# Editing a minibinder against death-associated protein kinase 2

An oily helix offers a binder plenty to cover, but covering it can also cut polar groups off from water. That is the chemical problem at this site on human death-associated protein kinase 2, where hydrophobic and polar side chains share a long helix, with charged residues nearby.

Target sequence: MFQASMRSPNMEPFKQQKVEDFYDIGEELGSGQFAIVKKCREKSTGLEYAAKFIKKRQSRASRRGVSREEIEREVSILRQVLHHNVITLHDVYENRTDVVLILELVSGGELFDFLAQKESLSEEEATSFIKQILDGVNYLHTKKIAHFDLKPENIMLLDKNIPIPHIKLIDFGLAHEIEDGVEFKNIFGTPEFVAPEIVNYEPLGLEADMWSIGVITYILLSGASPFLGDTKQETLANITAVSYDFDEEFFSQTSELAKDFIRKLLVKETRKRLTIQEALRHPWITPVDNQQAMVRRESVVNLENFRKQYVRRRWKLSFSIVSLCNHLTRSLMKKVHLRPDEDLRNCESDTEEDIARRKALHPRRRSSTS

Starting binder, a 70-residue minibinder with three helices: MSSEEKYIKSMFENMPPEDTLKELEKIFEKQGERPAKLSGGEDKEMEEKFKKAAKKILKNFKKVIEKLNQ

The two are predicted to dock like this:
Amino acid sequence: MFQASMRSPNMEPFKQQKVEDFYDIGEELGSGQFAIVKKCREKSTGLEYAAKFIKKRQSRASRRGVSREEIEREVSILRQVLHHNVITLHDVYENRTDVVLILELVSGGELFDFLAQKESLSEEEATSFIKQILDGVNYLHTKKIAHFDLKPENIMLLDKNIPIPHIKLIDFGLAHEIEDGVEFKNIFGTPEFVAPEIVNYEPLGLEADMWSIGVITYILLSGASPFLGDTKQETLANITAVSYDFDEEFFSQTSELAKDFIRKLLVKETRKRLTIQEALRHPWITPVDNQQAMVRRESVVNLENFRKQYVRRRWKLSFSIVSLCNHLTRSLMKKVHLRPDEDLRNCESDTEEDIARRKALHPRRRSSTS
Amino acid sequence: MSSEEKYIKSMFENMPPEDTLKELEKIFEKQGERPAKLSGGEDKEMEEKFKKAAKKILKNFKKVIEKLNQ
């Protein structure tokens, strides 16, 4: 009995057929480290999906591609989940170079981009979005699955054209099943959102997701990021020190219920941090009387301030990418110029004139003058 | 390091230079358009700074490709 239950259907082999035989592969929707996501249409049904092409690691020595273990873990977890706030896996294909995940098409963009476009937002409305995030996380946590990468980029809207936003949690690449009595500590998500125990390389559990929800909520209400510094190191230091506050510039209109919710999530000690069930019962999420409900209806998010701060955050992130690319490009230019072997100048494209000219320009034993 | 930063490092280390150039162009387009769209075009100074920086990087990377093809 117990051994049979450990061999659930989520361990099925991947389909070896050509995915193109069953799906019309369309435009690219996104790309990541070892994955490209393309829109696709199932030929048999006409229904649209997203095809995530994950590059397989070809050897243990290679640093290209995703290890088989990581791919199988993501698929195993995705096969276990079925919830209206969690992305759905439809099918899995494999060829020599890629594993292809056929995923629910989530085309509505990020929740926070949608919020930046709104004309008004009450705390009542904000909690309706937070509650969808909590409902998705509750489903995962009841199955003892930690997401480990909760952030605005992974909180998506199903469809732009639906008048009531429908949130989907995406990207289970860092997700893990958590077992009682088994220590696990080798996960490092996005620095801005990671809990102190991740930064400190301590045992990890479901509590890490609750910290990330606290950060997400803080950003949702203000546009500002509570721990983000000018460098990765500053961000990590702020996290471990739990160094944040509710700056009046950003939070003067924010209810005490909302601040209390955030405070109880941004707690360093994991045992004192709100669990998902406690978060769902918190009065900001589930008011217990008319006074609390009225506070939420009457409290508003300063969307002009949110938009300004969120746009600044997006530019900061975009310029950090530019800075990295600049650094790597300059490093590569140095490598090209740091091939000082004069024999390299004897490549097949050099003419006899070029070689003679170079010899004339490099007289031996001549000291340089300053 | 974010997943994007890891991708970029892997791209420079493991991807052929001409494919890397194509990826850089895609990355810079997405990274510039998104905050510009959110601001409704009101951050023109930041847009111009971003475009200028991106052009400089692409120009420099093209020089690397030219050198490698010699």
């Amino acid at each position: 009995m117990f051994q049979a239950s450990m061999r659930s259907p989520n361990m099925e082999p991947f389909k070896q057929q050509k995915v193109e035989d069953f799906y019309d592969i369309g435009e690219e929707l996104g790309s990541g480290q070892f994955a490209i996501v393309k829109k696709c249409r199932e030929k048999s049904t006409g229904l649209e999906y997203a095809a995530k092409f994950i590059k397989k690691r070809q050897s243990r020595a290679s640093r290209r591609g995703v290890s088989r273990e990581e791919i199988e873990r993501e698929v195993s977890i995705l096969r276990q989940v079925l919830h209206h706030n969690v992305i759905t896996l439809h099918d899995v294909y494999e060829n020599r170079t890629d594993v292809v995940l056929i995923l629910e098409l989530v085309s509505g963009g990020e929740l926070f981009d949608f919020l930046a476009q709104k004309e008004s937002l009450s705390e009542e409305e904000a909690t309706s979005f937070i509650k969808q995030i909590l409902d998705g996380v509750n489903y995962l946590h009841t199955k003892k699955i930690a997401h480990f990468d909760l952030k605005p980029e992974n909180i998506m809207l199903l469809d732009k054209n639906i008048p009531i936003p429908h949130i989907k949690l995406i990207d289970f690449g860092l997700a893990h099943e958590i077992e009682d009595g088994v220590e696990f500590k080798n996960i490092f998500g996005t620095p801005e959102f990671v809990a102190p125990e991740i930064v400190n390389y301590e045992p990890l559990g479901l509590e890490a997701d609750m910290w990330s929800i606290g950060v997400i909520t803080y950003i949702l209400l203000s546009g500002a990021s509570p721990f983000l510094g000018d460098t990765k190191q500053e961000t990590l230091a702020n996290i471990t020190a739990v160094s944040y506050d509710f700056d009046e510039e950003f939070f003067s209109q924010t209810s005490e219920l909302a601040k209390d919710f955030i405070r109880k999530l941004l707690v360093k000690e994991t045992r004192k941090r709100l669990t998902i069930q406690e978060a769902l019962r918190h009065p900001w999420i589930t008011p217990v009387d008319n006074q609390q409900a009225m506070v939420r209806r009457e409290s508003v998010v300063n969307l002009e301030n949110f938009r300004k701060q969120y746009v600044r955050r997006r530019w900061k992130l975009s310029f950090s990418i530019v800075s990295l690319c600049n650094h790597l490009t300059r490093s590569l230019m140095k490598k090209v110029h740091l091939r000082p072997d004069e024999d390299l100048r004897n490549c097949e494209s050099d003419t006899e004139e070029d070689i003679a000219r170079r010899k004339a320009l490099h007289p031996r034993r001549r000291s340089s003058t300053s | 390091m974010s997943s994007e930063e890891k991708y970029i490092k892997s791209m420079f280390e493991n991807m052929p230079p001409e494919d890397t150039l194509k990826e850089l162009e895609k990355i810079f387009e997405k990274q510039g358009e998104r905050p510009a769209k959110l601001s409704g075009g009101e951050d023109k100074e930041m847009e111009e700074k971003f475009k200028k920086a991106a052009k400089k990087i692409l120009k420099n990377f093209k020089k690397v490709i030219e050198k490698l093809n010699q």

Every structure here, and every reported rise, fall or tie in binding, is computed rather than measured. A script chooses the edits, all in the binder, and each variant is built from and compared with the running best, initially the starting design.

## Isoleucine 27 to leucine, glutamate 47 to aspartate, phenylalanine 50 to glutamate, leucine 68 to glutamate

Is predicted binding worse or better with these edits?

Result: Far worse, with no reliable binding pose.

Originally, Ile27 in helix 2 grazes the target's Ile321. In helix 3, Glu47 meets the target's Trp315, Phe50 covers Trp315, Ser318, Phe319 and Val322, and Leu68 meets Val336. Putting charges against oily surfaces is probably costly, though no edit is isolated. The starting design stays.

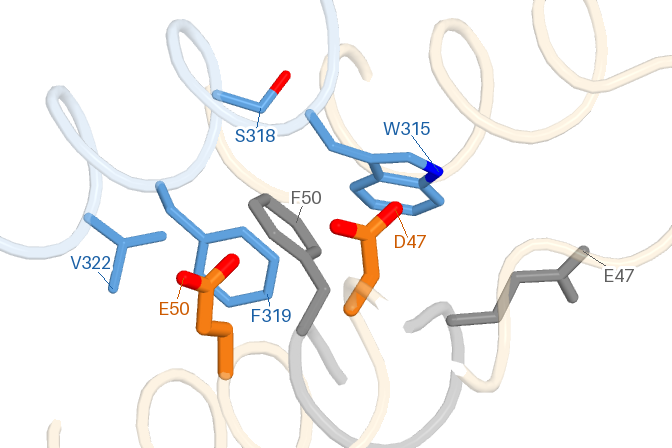
Phenylalanine 50 to glutamate and glutamate 47 to aspartate, laid onto the earlier pose, with old side chains gray, new ones orange and the target's Trp315, Ser318, Phe319 and Val322 blue. The close-ups each come from a single predicted structure, whose polar contacts are dashed; some don't hold up in repeat predictions, and the text doesn't count them.

## Isoleucine 8 to valine, lysine 9 to leucine, arginine 34 to proline, phenylalanine 61 to alanine

True or false: these edits weaken predicted binding.

Result: True, and greatly; no convincing pose emerges.

In helix 1, Ile8 originally rests on the target's Ile321, Leu324 and Cys325, while Lys9 only skims the surface. Proline cannot make Arg34's salt bridges to the target's Glu110 and Asp113, and may distort helix 2. Alanine removes the helix 3 ring covering the target's Thr329 and Leu332. The losses may compound, and nothing is kept.

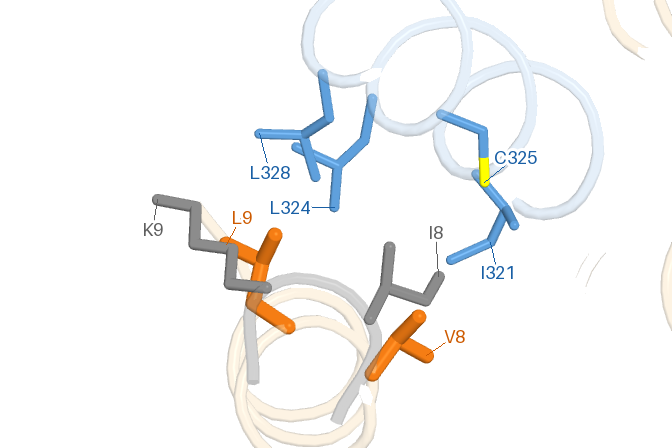
Isoleucine 8 to valine and lysine 9 to leucine, laid onto the earlier pose beside the target's Ile321, Leu324, Cys325 and Leu328.

## Arginine 34 to glutamine, glutamate 47 to asparagine, phenylalanine 50 to alanine, leucine 68 to phenylalanine

Do these edits leave predicted affinity intact?

Result: No, it drops sharply, and the pose is uncertain.

Glutamine removes the charge that pairs with the target's acids, while asparagine and alanine shrink the cover over its Trp315. Phenylalanine adds bulk opposite its Val336. The blame cannot be divided, and the starting design remains.

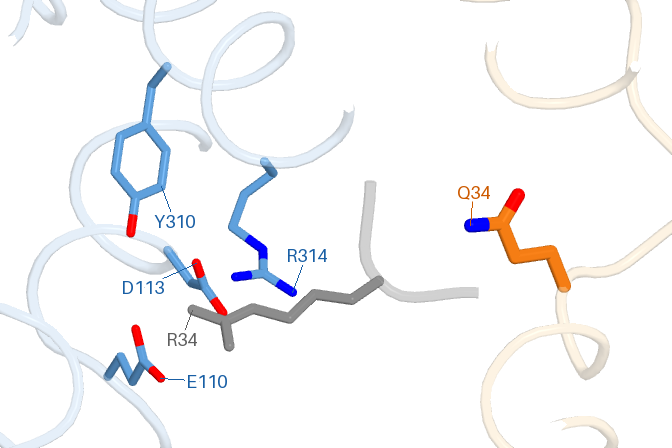
Arginine 34 to glutamine, laid onto the earlier pose near the target's Glu110, Asp113, Tyr310 and Arg314.

## Phenylalanine 50 to isoleucine

Is this variant a predicted improvement?

Result: No; it is about level and is set aside.

Isoleucine keeps contact with the target's Trp315 and Phe319 but lets go of Ser318 and Val322. A sizeable hydrophobic side chain apparently suffices, even without a ring.

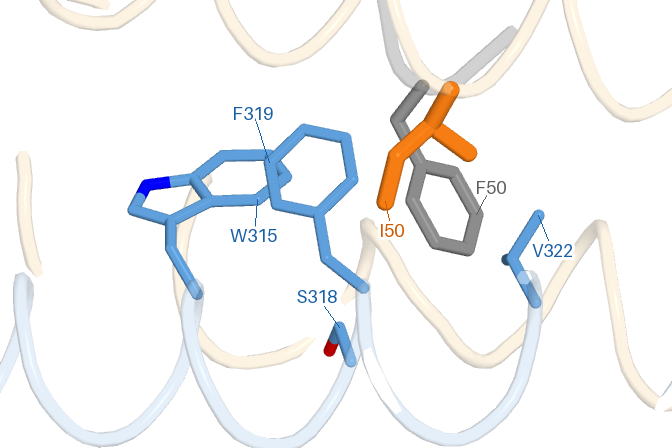
Phenylalanine 50 to isoleucine beside the target's Trp315, Ser318, Phe319 and Val322.

## Glutamine 31 to methionine, leucine 38 to alanine, isoleucine 57 to valine, phenylalanine 61 to tyrosine

What happens to predicted binding with these edits?

Result: It decreases, so they are dropped.

In helix 2, Met31 packs against the target's Ser318 but loses glutamine's hydrogen bonds to it. Ala38 gives up leucine's contact with the target's Asp113 and Tyr310. In helix 3, Val57 and Tyr61 retain their predecessors' partners. The pose shifts, and the helix 2 losses are the likelier cause.

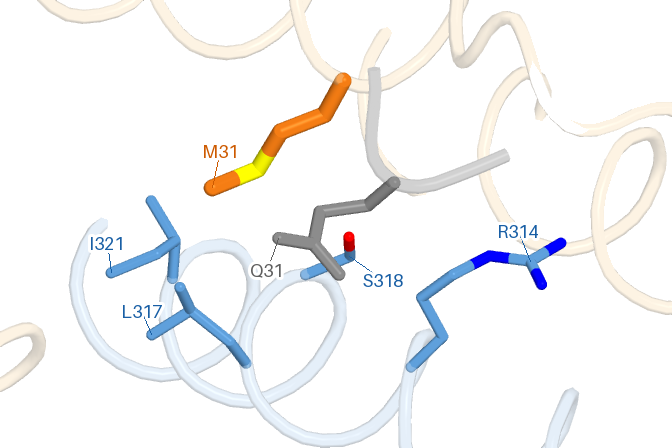
Glutamine 31 to methionine near the target's Arg314, Leu317, Ser318 and Ile321.

## Phenylalanine 12 to methionine, leucine 24 to aspartate, methionine 46 to glutamine, isoleucine 57 to tyrosine

Should we expect binding to get worse or better?

Result: Much worse, most likely, with no dependable pose.

All the replaced side chains are hydrophobic: Phe12 in helix 1 meets the target's Leu328, Leu24 in helix 2 its Cys325, Met46 in helix 3 its Trp315 and Phe319, and Ile57 its Val322 and Cys325. Aspartate and glutamine may resist burial, and tyrosine may crowd the interface. The starting design stands.

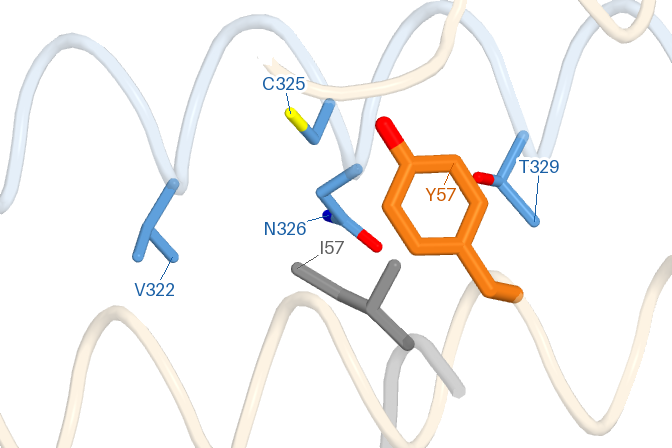
Isoleucine 57 to tyrosine, laid onto the earlier pose by the target's Val322, Cys325, Asn326 and Thr329.

## Serine 10 to glutamine

Is predicted binding worse or better with glutamine?

Result: Neither; it is essentially unchanged.

From helix 1, serine just brushes Phe34 in a target loop, while the longer glutamine lies against it. That extra contact seems to add little and is not carried forward.

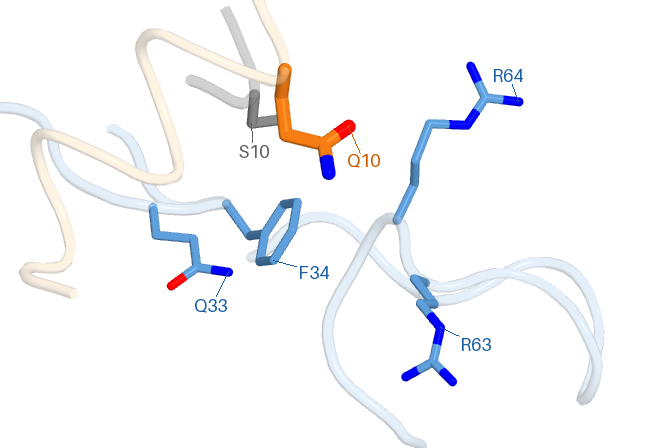
Serine 10 to glutamine near the target's Gln33, Phe34, Arg63 and Arg64.

## Glutamate 5 to alanine, aspartate 43 to glutamate, methionine 46 to phenylalanine, phenylalanine 50 to tyrosine

True or false: this variant is predicted to bind more weakly.

Result: True, and it is discarded.

Phe46 and Tyr50 keep the old contacts, but Ala5 in helix 1 scarcely reaches the target's Leu324. In the binder's loop, Glu43 loses aspartate's hydrogen bond to the target's Trp315. The binder's unedited Arg34 also loses its salt bridges. Aromatic bulk apparently fails to compensate.

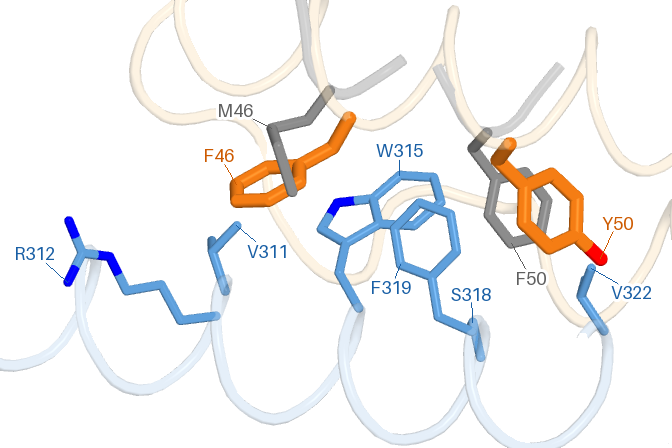
Phenylalanine 50 to tyrosine and methionine 46 to phenylalanine around the target's Trp315, Ser318, Phe319 and Val322.

## Proline 35 to asparagine

Does asparagine leave predicted affinity intact?

Result: Affinity actually increases, making this the running best.

Like proline, Asn35 sits against the target's Arg314 and Trp315, but its amide adds a hydrogen bond to Ser318. Removing proline may also steady helix 2. Elsewhere, the binder's Glu5, Asn14 and Arg34 gain hydrogen bonds to the target's Ser320, Arg64 and Tyr310, respectively, while some hydrophobic contacts slip. The benefit may therefore extend beyond the local bond.

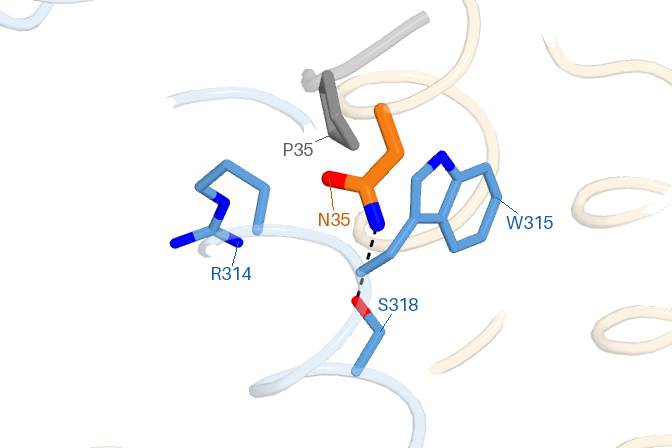
Proline 35 to asparagine beside the target's Arg314, Trp315 and Ser318.

## Glutamate 5 to phenylalanine, isoleucine 8 to alanine, lysine 26 to arginine, serine 39 to histidine

Do these edits improve predicted binding?

Result: No; it is neither better nor worse, and none is kept.

Phe5 trades a hydrogen bond for broader packing that includes the target's Ile321, while Ala8 largely withdraws from the same patch. These changes may cancel. In helix 2, Arg26 preserves lysine's salt bridge to the target's Glu28, and position 39 switches from the target's Val311 to Arg307.

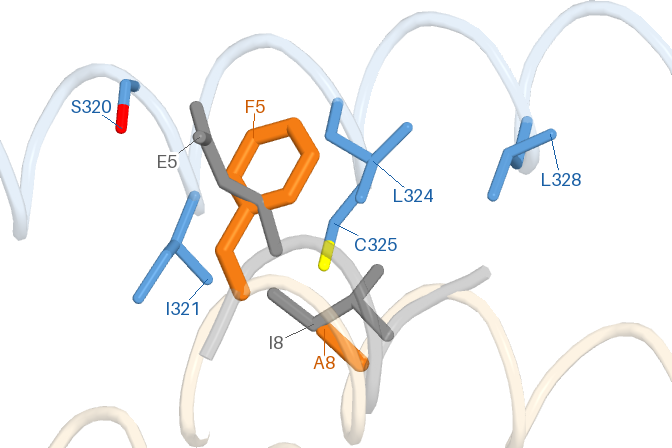
Glutamate 5 to phenylalanine and isoleucine 8 to alanine near the target's Ser320, Ile321, Leu324 and Cys325.

## Phenylalanine 12 to tyrosine, glutamate 23 to arginine, phenylalanine 28 to arginine, serine 39 to aspartate

What do these edits do to predicted binding?

Result: It falls, and the running best holds.

Tyr12 gains hydrogen bonds to the target's Thr329 and Cys325 backbone. In helix 2, Arg23 turns repulsion from the target's Glu28 into a salt bridge, and Asp39 still meets its Val311. However, Arg28 abandons phenylalanine's contact with Cys325, and the binder's Glu5 and Asp43 lose hydrogen bonds. These losses plausibly outweigh the gains.

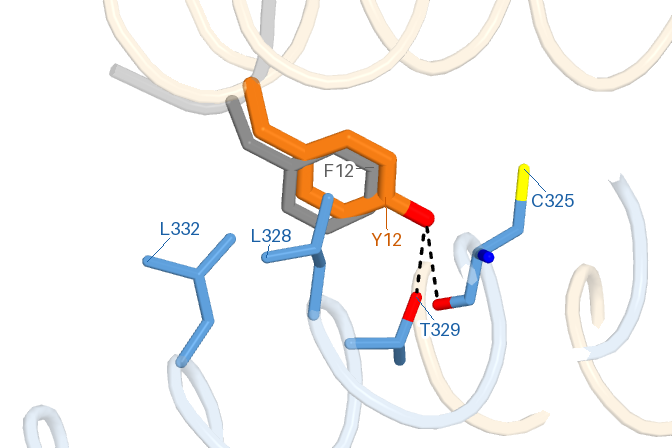
Phenylalanine 12 to tyrosine beside the target's Cys325, Leu328, Thr329 and Leu332.

## Lysine 30 to arginine

Should binding get worse or better with arginine?

Result: Most likely neither, so lysine stays.

This helix 2 position goes from having no lasting contact to forming a salt bridge with the target's Glu28. Competition from water may leave little net benefit.

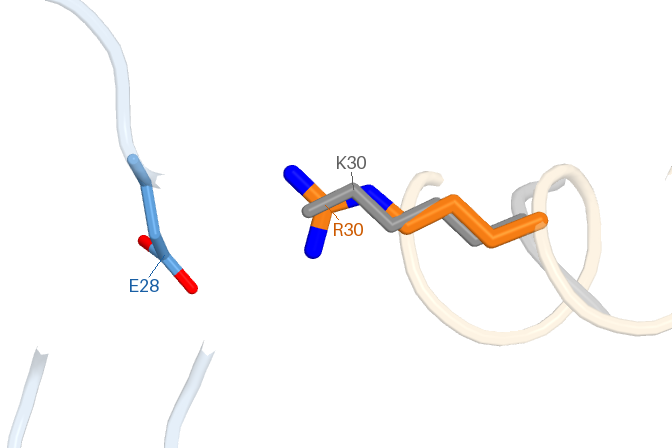
Lysine 30 to arginine beside the target's Glu28.

## Lysine 56 to glutamine

Is predicted binding worse or better with this edit?

Result: Neither, and the edit is left behind.

In helix 3, lysine touches the target's Asp343, whereas glutamine hydrogen-bonds to Asp341 and meets Leu344. The exchange appears roughly even.

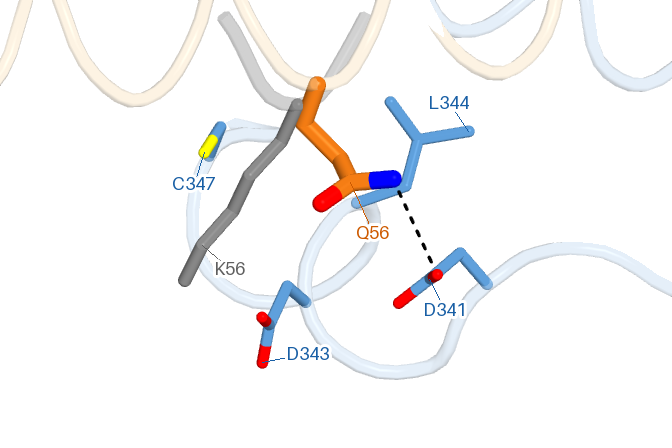
Lysine 56 to glutamine near the target's Asp341, Asp343, Leu344 and Cys347.

## Glutamate 4 to tryptophan, glutamate 23 to leucine, asparagine 35 to glutamine, aspartate 43 to glutamate

True or false: these edits make a weaker predicted binder.

Result: True, far weaker; none is retained.

Trp4 in helix 1 spreads beyond the target's Ile321 onto neighbors including Leu317 and Leu324, and Leu23 removes a repulsion from its Glu28. Yet Gln35 and Glu43, each a carbon longer than before, lose their hydrogen bonds to the target's Ser318 and Trp315, respectively. Precise reach may matter there. Tryptophan may also displace the binder's Ile8, which loses contact with Ile321.

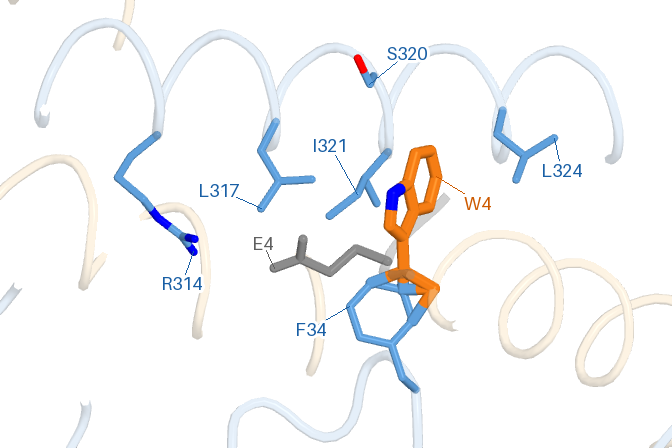
Glutamate 4 to tryptophan among the target's Phe34, Leu317, Ser320, Ile321 and Leu324.

## Lysine 49 to alanine

Does alanine leave predicted affinity intact?

Result: Yes, though without a gain, so lysine remains.

Alanine still touches the target's Phe319 from helix 3, suggesting that lysine's length and charge contribute little.

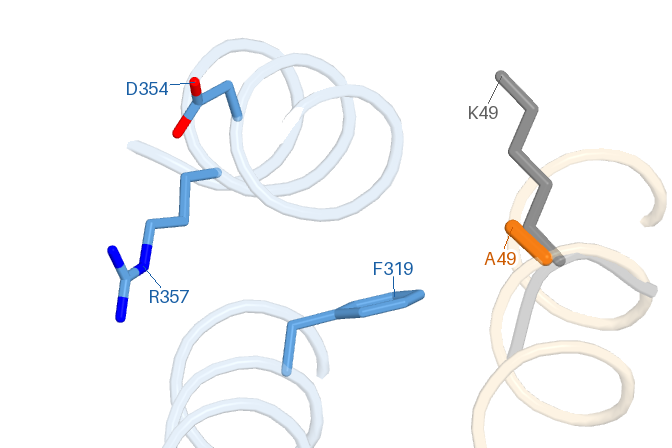
Lysine 49 to alanine near the target's Phe319, Asp354 and Arg357.

## Arginine 34 to methionine

Is methionine a predicted improvement?

Result: No, a regression, so arginine stays.

Methionine removes a positive charge near the target's Arg314, but sacrifices the salt bridges to Glu110 and Asp113 and the hydrogen bond to Tyr310. This isolated edit suggests those attractions outweigh the repulsion.

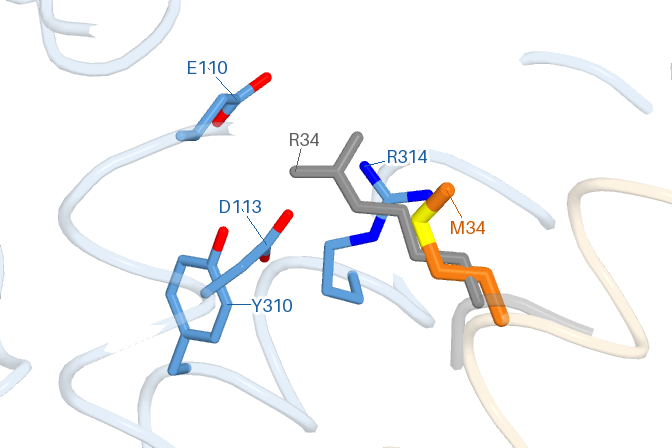
Arginine 34 to methionine near the target's Glu110, Asp113, Tyr310 and Arg314.

## Leucine 38 to isoleucine, methionine 46 to leucine, isoleucine 57 to valine, phenylalanine 61 to tyrosine

How does predicted binding respond to these edits?

Result: It increases, and this becomes the running best.

Ile38 keeps leucine's partners and adds the target's Val311. Leu46 and Tyr61 preserve their contacts. Val57 releases the target's Val322, which the binder's Phe28 picks up, while the binder's Leu24 regains Cys325. A snugger overall fit is plausible, but no single edit earns the credit. Val57 and Tyr61 also appear in an earlier, worse variant, so their context seems to matter.

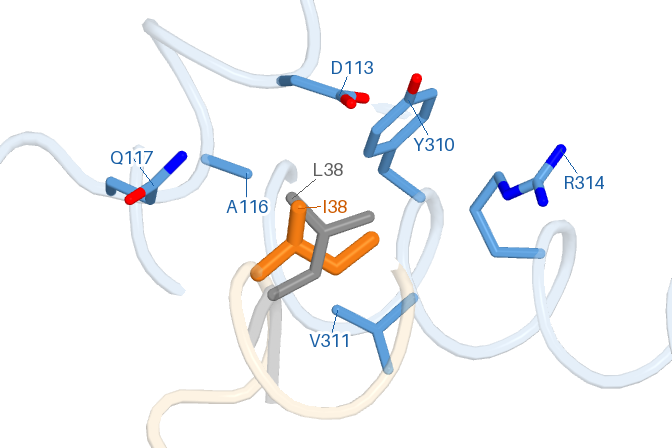
Leucine 38 to isoleucine among the target's Asp113, Tyr310, Val311 and Arg314.

## The overall best design

The best design combines proline 35 to asparagine with leucine 38 to isoleucine, methionine 46 to leucine, isoleucine 57 to valine and phenylalanine 61 to tyrosine. It is predicted to bind far better than the start, with a confidently modelled interface.

Final sequence: MSSEEKYIKSMFENMPPEDTLKELEKIFEKQGERNAKISGGEDKELEEKFKKAAKKVLKNYKKVIEKLNQ

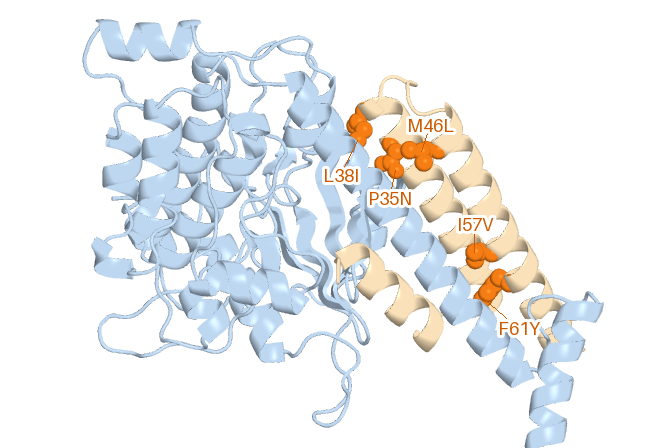
The whole final complex, with the target pale blue, the binder pale orange and side chains that differ from the start as orange spheres.

## What this target wants

The predictions favor hydrophobic cover along the target's long helix. Binder positions 46 and 50 cover Trp315 and Phe319, with either phenylalanine or isoleucine serving at 50. Positions 8, 12, 24, 28 and 57 surround the target's Cys325, Ile38 meets its Tyr310 and Val311, and Tyr61, Val64 and Leu68 continue the cover toward its Val336.

They also favor well-placed polar groups: the binder's Arg34 facing the target's Glu110 and Asp113, Gln31 and Asn35 bonding to its Ser318, and Asp43 bonding to its Trp315. Single edits support the choices at 34 and 35, while the case for 31 and 43 rests on combined edits.

The computed outcomes argue against removing the charge at 34 and, less directly, against putting charges into the hydrophobic face or lengthening the side chains at 35 and 43. The changes tried at binder positions 10, 30, 49 and 56 make little predicted difference, so an extra contact alone is a poor reason to expect tighter binding.